The target is a bacterial BspA family leucine-rich repeat surface protein.

Target sequence: MNLGDIDTSLITDMSYLFNSTDRKDFSGIEAWDVSNVTNMSGMFEKAKAFSQPLEKWDVSKVTSMSRMFAEAESFNQPLNNWDVSNVTNMCGMFRNATSFNQPLDSWDISNVDCMDDMFEGAKAYTYGELEN

Starting nanobody, numbered sequentially along the chain: QVQLVESGGGLVQAGGSLRLSCAASGYIFFIDVMGWYRQAPGKERELVAGIRLSDGETYYADSVKGRFTISRDNAKNTVYLQMNSLKPEDTAVYYCAAKSIGQSSYNYWGQGTQVTVSS

Predicted structure:
């Protein structure tokens, strides 16, 4: 099944949806309506082949992105235009995301109260720690 | 987040029938496939039957084709395994299992129900 065939518009919780998946084809996920999602904790944690463009996702209601891309070893897609102003938890968000190297300097992180290990082991990342 | 509860196991004479039920509850929106595994003493767990919830496509192990029928009631989030012409070799613990769309293998499991077929 192509992921784009799924109507996601009513979904509020996508935590751990692709945790540890061996899936290699994520075609159609780019078009998901995530505008009602509040929880993306661990959504792609250990999703080693995942690297689809997500910049068109409306994440403005999300409050947790903890470990969202932890160990997502292939992930390297732009995220700078995301509205993360409601996020409170980014702990481990890119921990061991060994390919990730995208700027995040437009993010409003003023409500984030956990950033522990956010880039721990993110070996390709060159933009430095975020500060709020 | 997903709970699977089996029912319908028991003791039956060879040639008889049983119907197993598995009700899914919790955060089930992304469940793609439900099915039944079985494990006899000293054997590896084997996939017996499966059904894709979106279109009703089914799978059966060769050992049960023509005797077992898997079906679904999506409104009740329940799958059934109708087991006819039971043989002593069908004796096992039967486990309901579910696979979410994000996973390549079954990732939710019930506690199992015993089916015993006496000769």
């Amino acid at each position: 099944m192509n992921l784009g065939d799924i109507d996601t518009s009513l979904i509020t919780d996508m935590s751990y949806l692709f945790n540890s998946t061996d899936r290699k084809d994520f075609s159609g996920i780019e078009a998901w309506d995530v505008s009602n999602v509040t929880n993306m904790s661990g959504m792609f944690e250990k999703a080693k082949a995942f690297s689809q463009p997500l910049e068109k996702w409306d994440v403005s209601k999300v409050t947790s992105m903890s470990r969202m891309f932890a160990e997502a070893e292939s992930f390297n897609q732009p995220l700078n235009n995301w509205d993360v102003s409601n996020v409170t938890n980014m702990c481990g968000m890119f921990r061991n995301a060994t390919s990730f190297n995208q700027p995040l300097d437009s993010w409003d992180i003023s409500n984030v109260d956990c950033m522990d290990d956010m880039f721990e082991g993110a070996k390709a990342y060159t933009y430095g720690e975020l500060e709020n | 987040q997903v709970q699977l509860v089996e029912s319908g196991g028991g003791l039956v004479q060879a040639g008889g029938s049983l119907r197993l039920s598995c009700a899914a509850s919790g955060y089930i929106f992304f469940i793609d496939v439900m099915g039944w595994y079985r494990q006899a003493p000293g054997k590896e767990r084997e996939l017996v039957a499966g059904i894709r919830l979106s279109d009703g496509e089914t799978y059966y192990a060769d050992s049960v084709k023509g005797r077992f029928t898997i079906s679904r009631d999506n409104a009740k989030n329940t799958v059934y395994l109708q087991m006819n012409s039971l043989k002593p070799e069908d004796t096992a613990v039967y486990y309901c299992a579910a696979k979410s769309i994000g996973q390549s293998s079954y990732n939710y499991w019930g506690q199992g129900t015993q089916v015993t077929v006496s000769s």

All structures and binding outcomes here are computed predictions, not measurements.

## Mutant 1

The binder takes F to T at position 29, D to F at 32, G to E at 102 and S to G at 104. In the reference, initially the starting nanobody, F29 rests on target I11 and the G102 backbone hydrogen-bonds to target T21. Binder D32 and S104 only graze target M1 and D22, respectively.

Assuming the binder acquires these replacements, the complex is predicted to be far less stable. No reliable pose emerges, and no single replacement can be blamed.

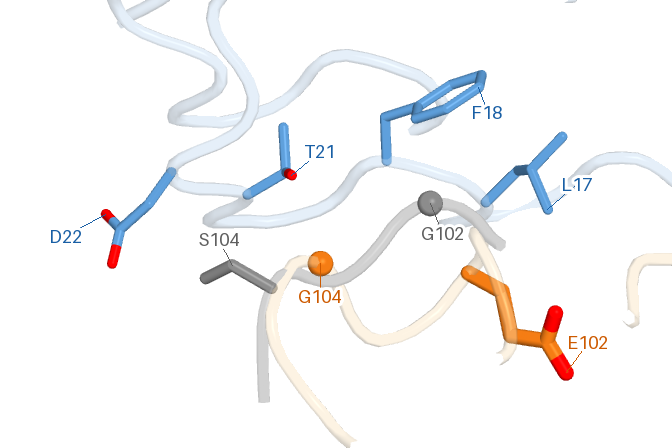
G to E at 102 and S to G at 104 near target L17, F18, T21 and D22, with old side chains gray, new ones orange and target residues blue. These views use one predicted model apiece and draw its polar contacts as dashes; only those that persist from model to model count as bonds in the text.

## Mutant 2

The replacement is Y to R at position 27, in CDR1. Tyrosine lies against target D13 and hydrogen-bonds to its backbone.

With arginine, the binder is predicted to bind about as tightly. R27 bonds to the backbone of target S15 instead, and binder I101 loses touch with target M1. One backbone bond apparently substitutes for another. The reference stays.

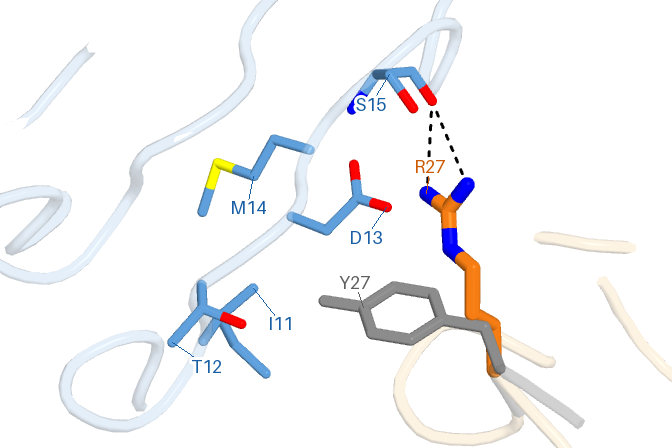
Y to R at 27 near target D13, M14 and S15.

## Mutant 3

This mutant combines F to I at position 29, D to G at 32, I to W at 101 and S to A at 104. Besides F29's contact with target I11 and the glancing contacts of 32 and 104, this involves I101, which packs against target M1, L3 and I6 and makes a backbone hydrogen bond to R23.

The predicted effect on binding is a large impairment. The binder cannot be placed with confidence. Tryptophan may be too bulky for isoleucine's site, but it is not tested alone.

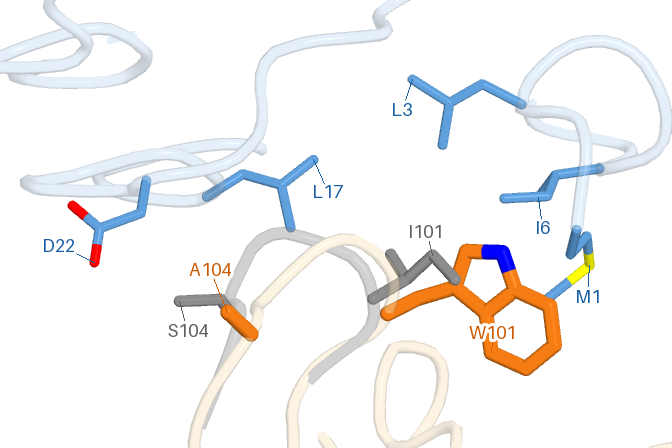
I to W at 101 and S to A at 104, laid onto the reference pose, near target M1, L3, I6 and D22.

## Mutant 4

The replacements are Y to S at position 27, F to R at 30, D to L at 32 and G to M at 102. Binder F30 sits against a hydrophobic patch of target I6, I11, L17 and W32. The other old residues meet target D13, M1 and T21, respectively.

Looking at this set, the computed binding verdict is strongly unfavorable, with no dependable pose. Burying a charge in a hydrophobic patch is costly, so R30 is one suspect among the four.

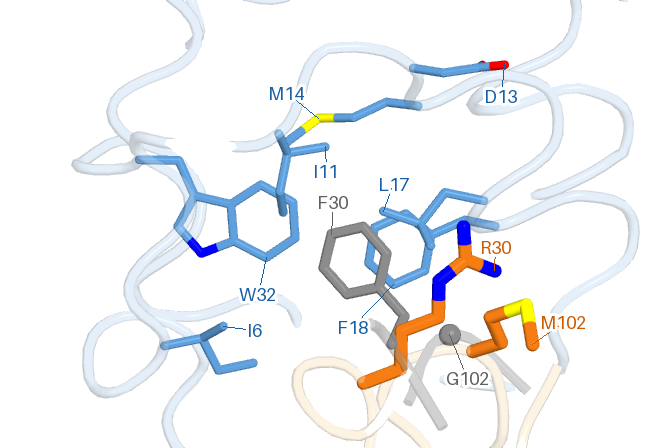
F to R at 30 and G to M at 102 near target I6, I11, L17, F18 and W32.

## Mutant 5

The replacement is G to W at position 102, in CDR3, where glycine bonds to target T21 through its backbone.

Carrying tryptophan, the binder is predicted to be severely impaired relative to the reference. Its placement becomes uncertain. The backbone here lies close to the target, probably leaving too little room for a large ring system.

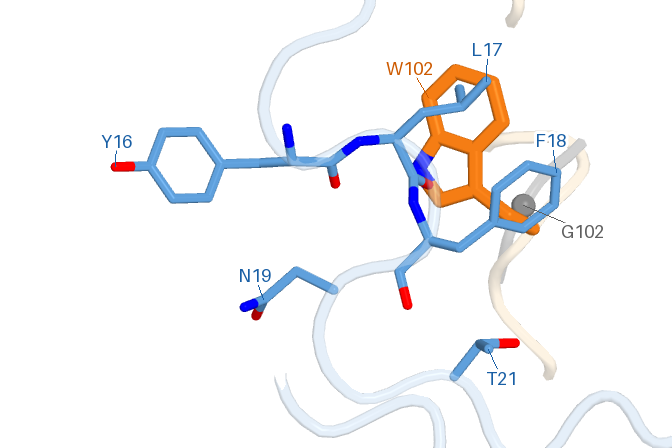
G to W at 102, laid onto the reference pose, near target L17, F18, N19 and T21.

## Mutant 6

The binder takes F to V at position 29, G to M at 102, Q to L at 103 and S to R at 104. Q103 hydrogen-bonds to the backbone of target L17 and N19, while F29, G102 and S104 meet target I11, T21 and D22, respectively.

With these acquired, the modelled complex is much less stable and has no trustworthy pose. Leucine cannot make glutamine's side-chain hydrogen bonds, and methionine may crowd position 102, though neither effect is isolated.

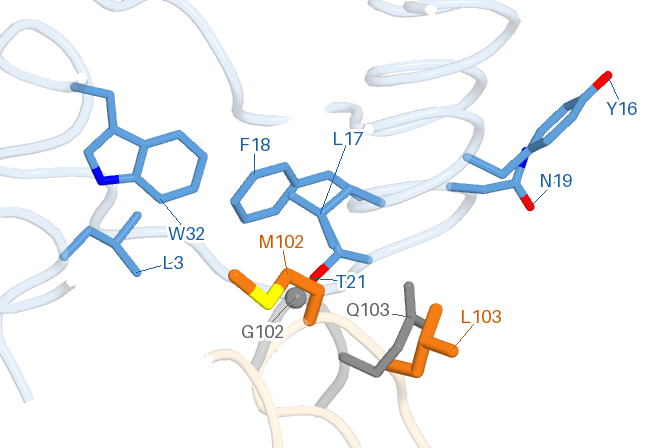
G to M at 102 and Q to L at 103 near target L17, F18, N19 and T21.

## Mutant 7

The replacement is G to A at position 102, adding a methyl group beside the backbone bond to target T21.

With alanine, the binder appears in the prediction to bind about as tightly. A102 keeps that bond and packs against target L17 and F18. Binder I101 reaches target W32, and the S104 backbone bonds to target D22. However, binder Y27 stops packing on target D13, and Q103 loses its bond to target N19. Gains and losses seem to cancel, and the reference stays.

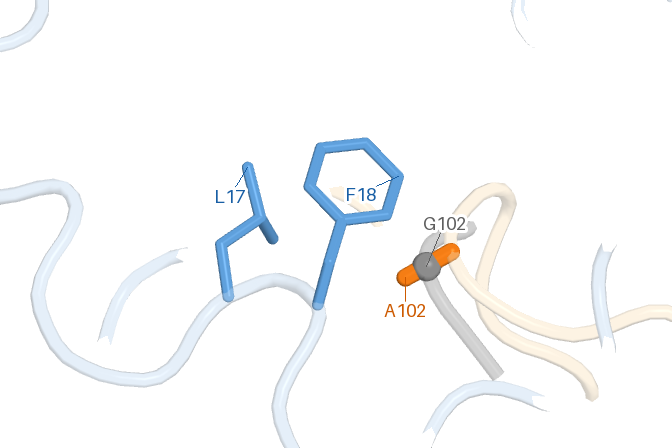
G to A at 102 beside target L17 and F18.

## Mutant 8

The replacement is F to M at position 29, whose ring rests on target I11.

Methionine's predicted effect on binding is roughly a wash. M29 touches target I6 as well as I11, and binder I101 gains target F18, but Y27 loses its hold on target D13. Position 29 apparently does not require a ring. The reference is unchanged.

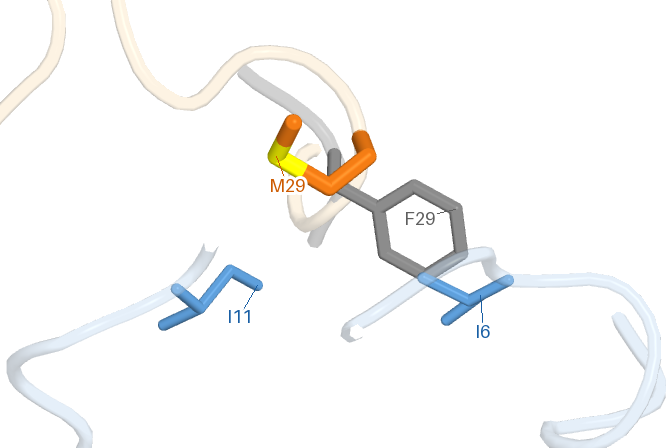
F to M at 29 beside target I6 and I11, with the old binder laid onto the new pose.

## Mutant 9

The replacement is D to V at position 32 of the binder, where aspartate just brushes target M1.

Looking at valine, the predicted verdict is unfavorable, and the pose is unreliable. So faint a contact does not explain the result. Aspartate may help shape CDR1.

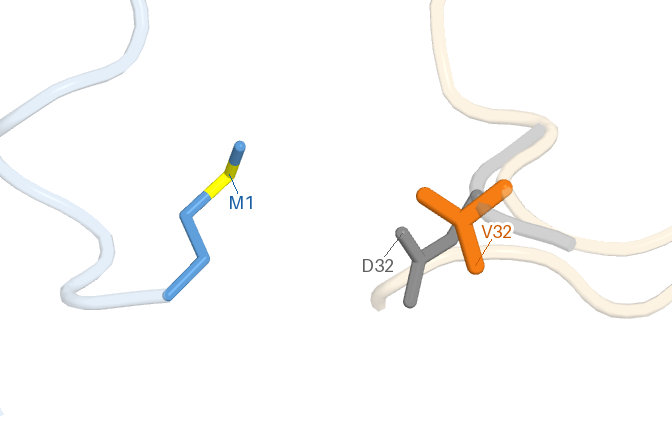
D to V at 32 near target M1.

## Mutant 10

The replacement is F to I at position 30, whose ring contacts target I6, I11, L17 and W32.

Carrying isoleucine, the binder is expected to bind less well than the reference. No convincing pose forms. Hydrophobicity alone seems insufficient, since a shorter, branched side chain probably cannot span the patch as the ring does.

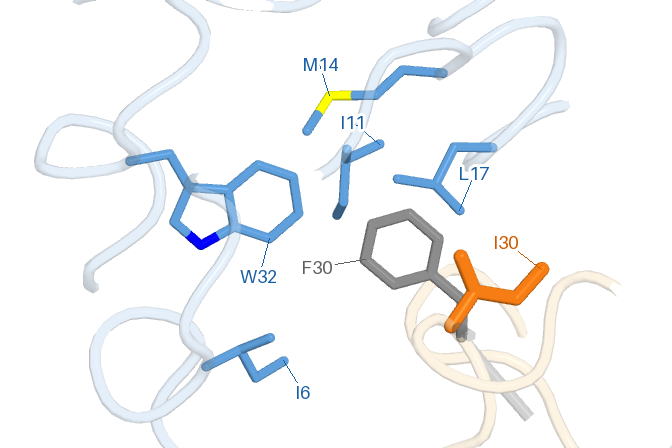
F to I at 30 near target I6, I11, L17 and W32.

## Mutant 11

The replacements are Y to R at position 27, I to T at 28, F to V at 29 and E to S at 57. Y27 engages target D13 and F29 target I11, while I28 and E57 have no lasting target contact.

Assuming the binder acquires all four, the complex is predicted to be more stable, and this becomes the reference. R27 bonds to the backbone of both target D13 and S15, and V29 still touches I11. Binder F30 gains target T8, and I101 gains target F18 and W32. T28 and S57 make no steady contact. The loops may seat better, but credit belongs to the set, as arginine alone was neutral.

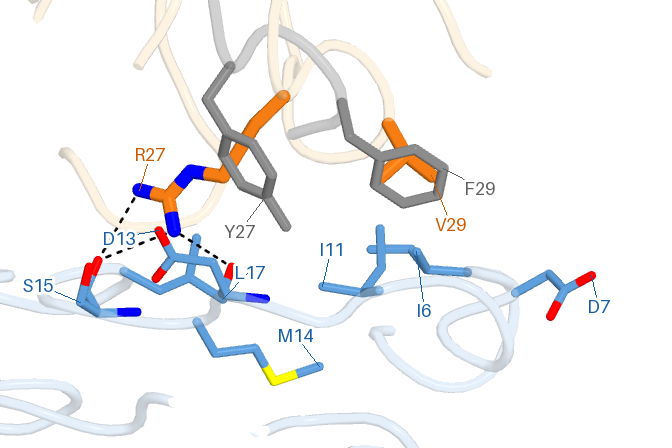
Y to R at 27 and F to V at 29 near target I11, D13 and S15.

## Mutant 12

The binder takes S to L at position 54, I to R at 101, Q to T at 103 and S to H at 104. S54, in CDR2, touches target M1. I101 packs against target I6, F18 and W32 and bonds through its backbone to R23. Q103 bonds to the target N19 backbone, and S104 grazes target D22.

With these replacements, the binder is predicted to bind far less tightly, without a settled pose. A charge in I101's hydrophobic site is a plausible but unproven cause.

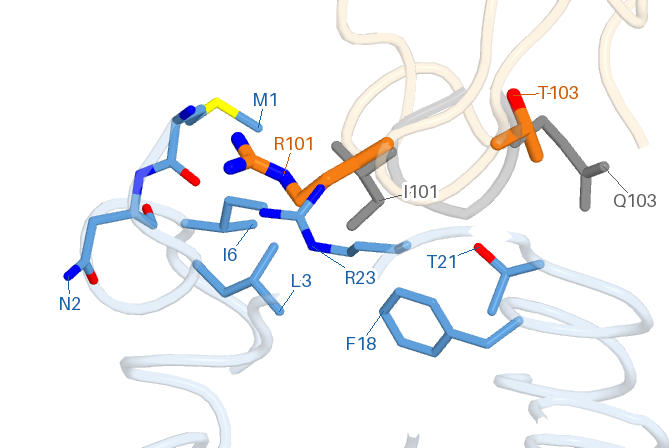
I to R at 101 and Q to T at 103, laid onto the reference pose, near target I6, F18, T21 and R23.

## Mutant 13

This mutant has R to Y at position 27, I to L at 101, G to L at 102 and Q to G at 103. R27, G102 and Q103 hydrogen-bond to target D13 and S15, T21, and N19, respectively, while I101 fills its hydrophobic site.

The modelled effect is a large impairment, and the binder finds no credible position. Leucine at 102 fits the crowding idea, although the other replacements may contribute.

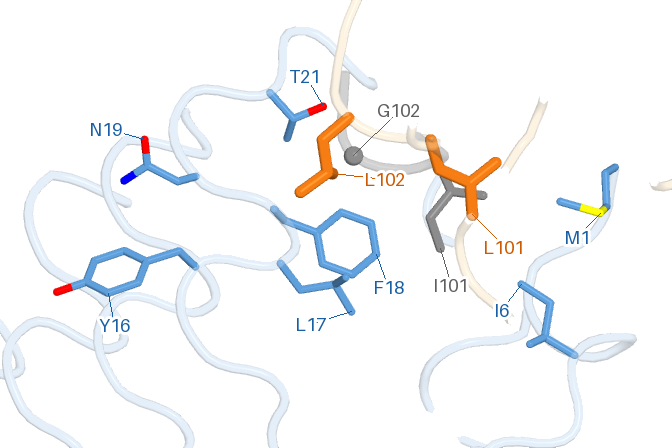
I to L at 101 and G to L at 102 near target I6, L17, F18 and T21.

## Mutant 14

The replacement is R to K at position 27, where arginine bonds to the backbone of target D13 and S15.

Looking at lysine, the computed verdict is unfavorable. K27 packs against D13 and forms a salt bridge with it, but the backbone bonds disappear and binder F30 loses target I6 and T8. Arginine's broad guanidinium group can span separate backbone carbonyls, which seems to matter more here than charge pairing.

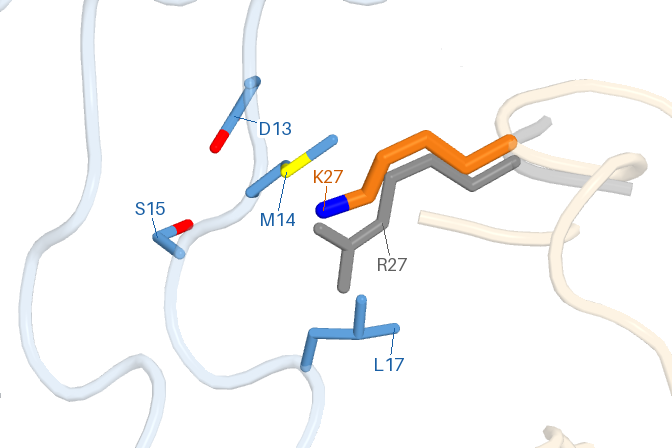
R to K at 27 near target D13 and S15.

## Mutant 15

G to A at position 102 is now tried on the current reference, where glycine still bonds to target T21.

Carrying alanine, the binder is improved in predicted binding and becomes the reference. A102 keeps the bond and packs against target F18, while the binder's S104 backbone bonds to target D22. Unlike in mutant 7, no contacts are lost, which may explain why the same methyl group now helps.

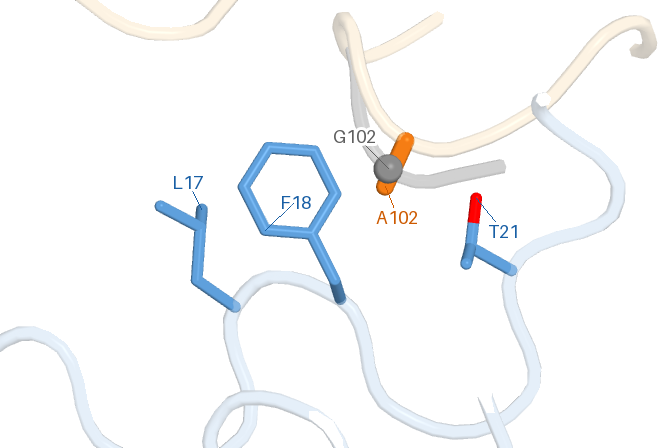
G to A at 102 beside target L17, F18 and T21.

## Mutant 16

The replacement is V to S at position 33, a CDR1 residue with no persistent target contact.

Assuming the binder acquires serine, the complex is predicted to be more stable, and the replacement is carried forward. S33 makes no steady contact either, so the contacts offer no explanation. An indirect effect on loop shape is possible.

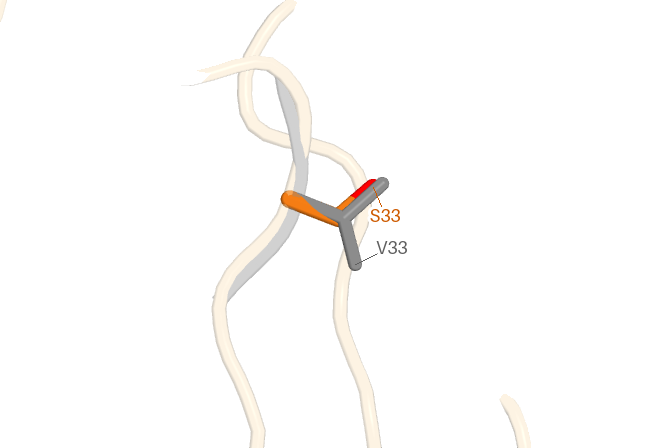
V to S at 33, with no target residue close enough to be drawn.

## Mutant 17

The replacement is A to S at position 102. Alanine touches target F18 and bonds through its backbone to T21.

With serine, the binder is expected to bind about as tightly. S102 keeps both contacts, suggesting that small size matters more than polarity here. The reference retains alanine.

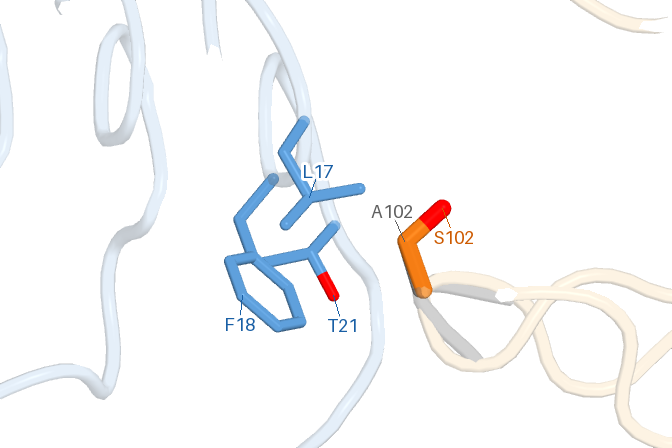
A to S at 102 beside target L17, F18 and T21.

## The resulting design

The best design overall is mutant 16: QVQLVESGGGLVQAGGSLRLSCAASGRTVFIDSMGWYRQAPGKERELVAGIRLSDGSTYYADSVKGRFTISRDNAKNTVYLQMNSLKPEDTAVYYCAAKSIAQSSYNYWGQGTQVTVSS

It differs from the start by R27, T28, V29, S33, S57 and A102. Its predicted binding is far better, though the modelled interface is only moderately confident.

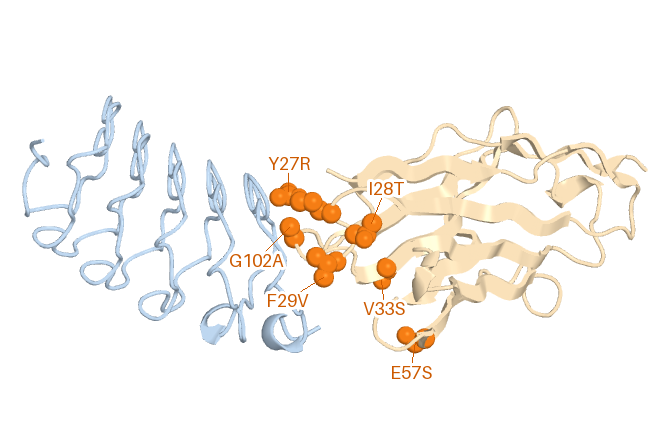
The final complex, with the target pale blue, the binder pale orange and side chains that differ from the start as orange spheres.

## What the target wants

The predictions favor a hydrophobic center made of binder F30, against target I6, T8, I11, L17 and W32, and binder I101, against target L3, I6, F18 and W32. Position 30 prefers its ring to isoleucine. I101 is worth keeping, though it was only replaced in combinations. Position 29 accepts varied hydrophobic side chains against target I11.

Around this center, the predictions favor hydrogen bonds involving backbone atoms: binder R27 to target D13 and S15, I101 to R23, A102 to T21 and S104 to D22. Position 102 needs a small residue such as alanine or serine. Serine at 33 helps for reasons the contacts do not reveal.

The predictions disfavor bulk at binder position 102, lysine in place of R27 and valine in place of D32. Charges at 30 or 101 also look risky, though that evidence comes only from combined replacements.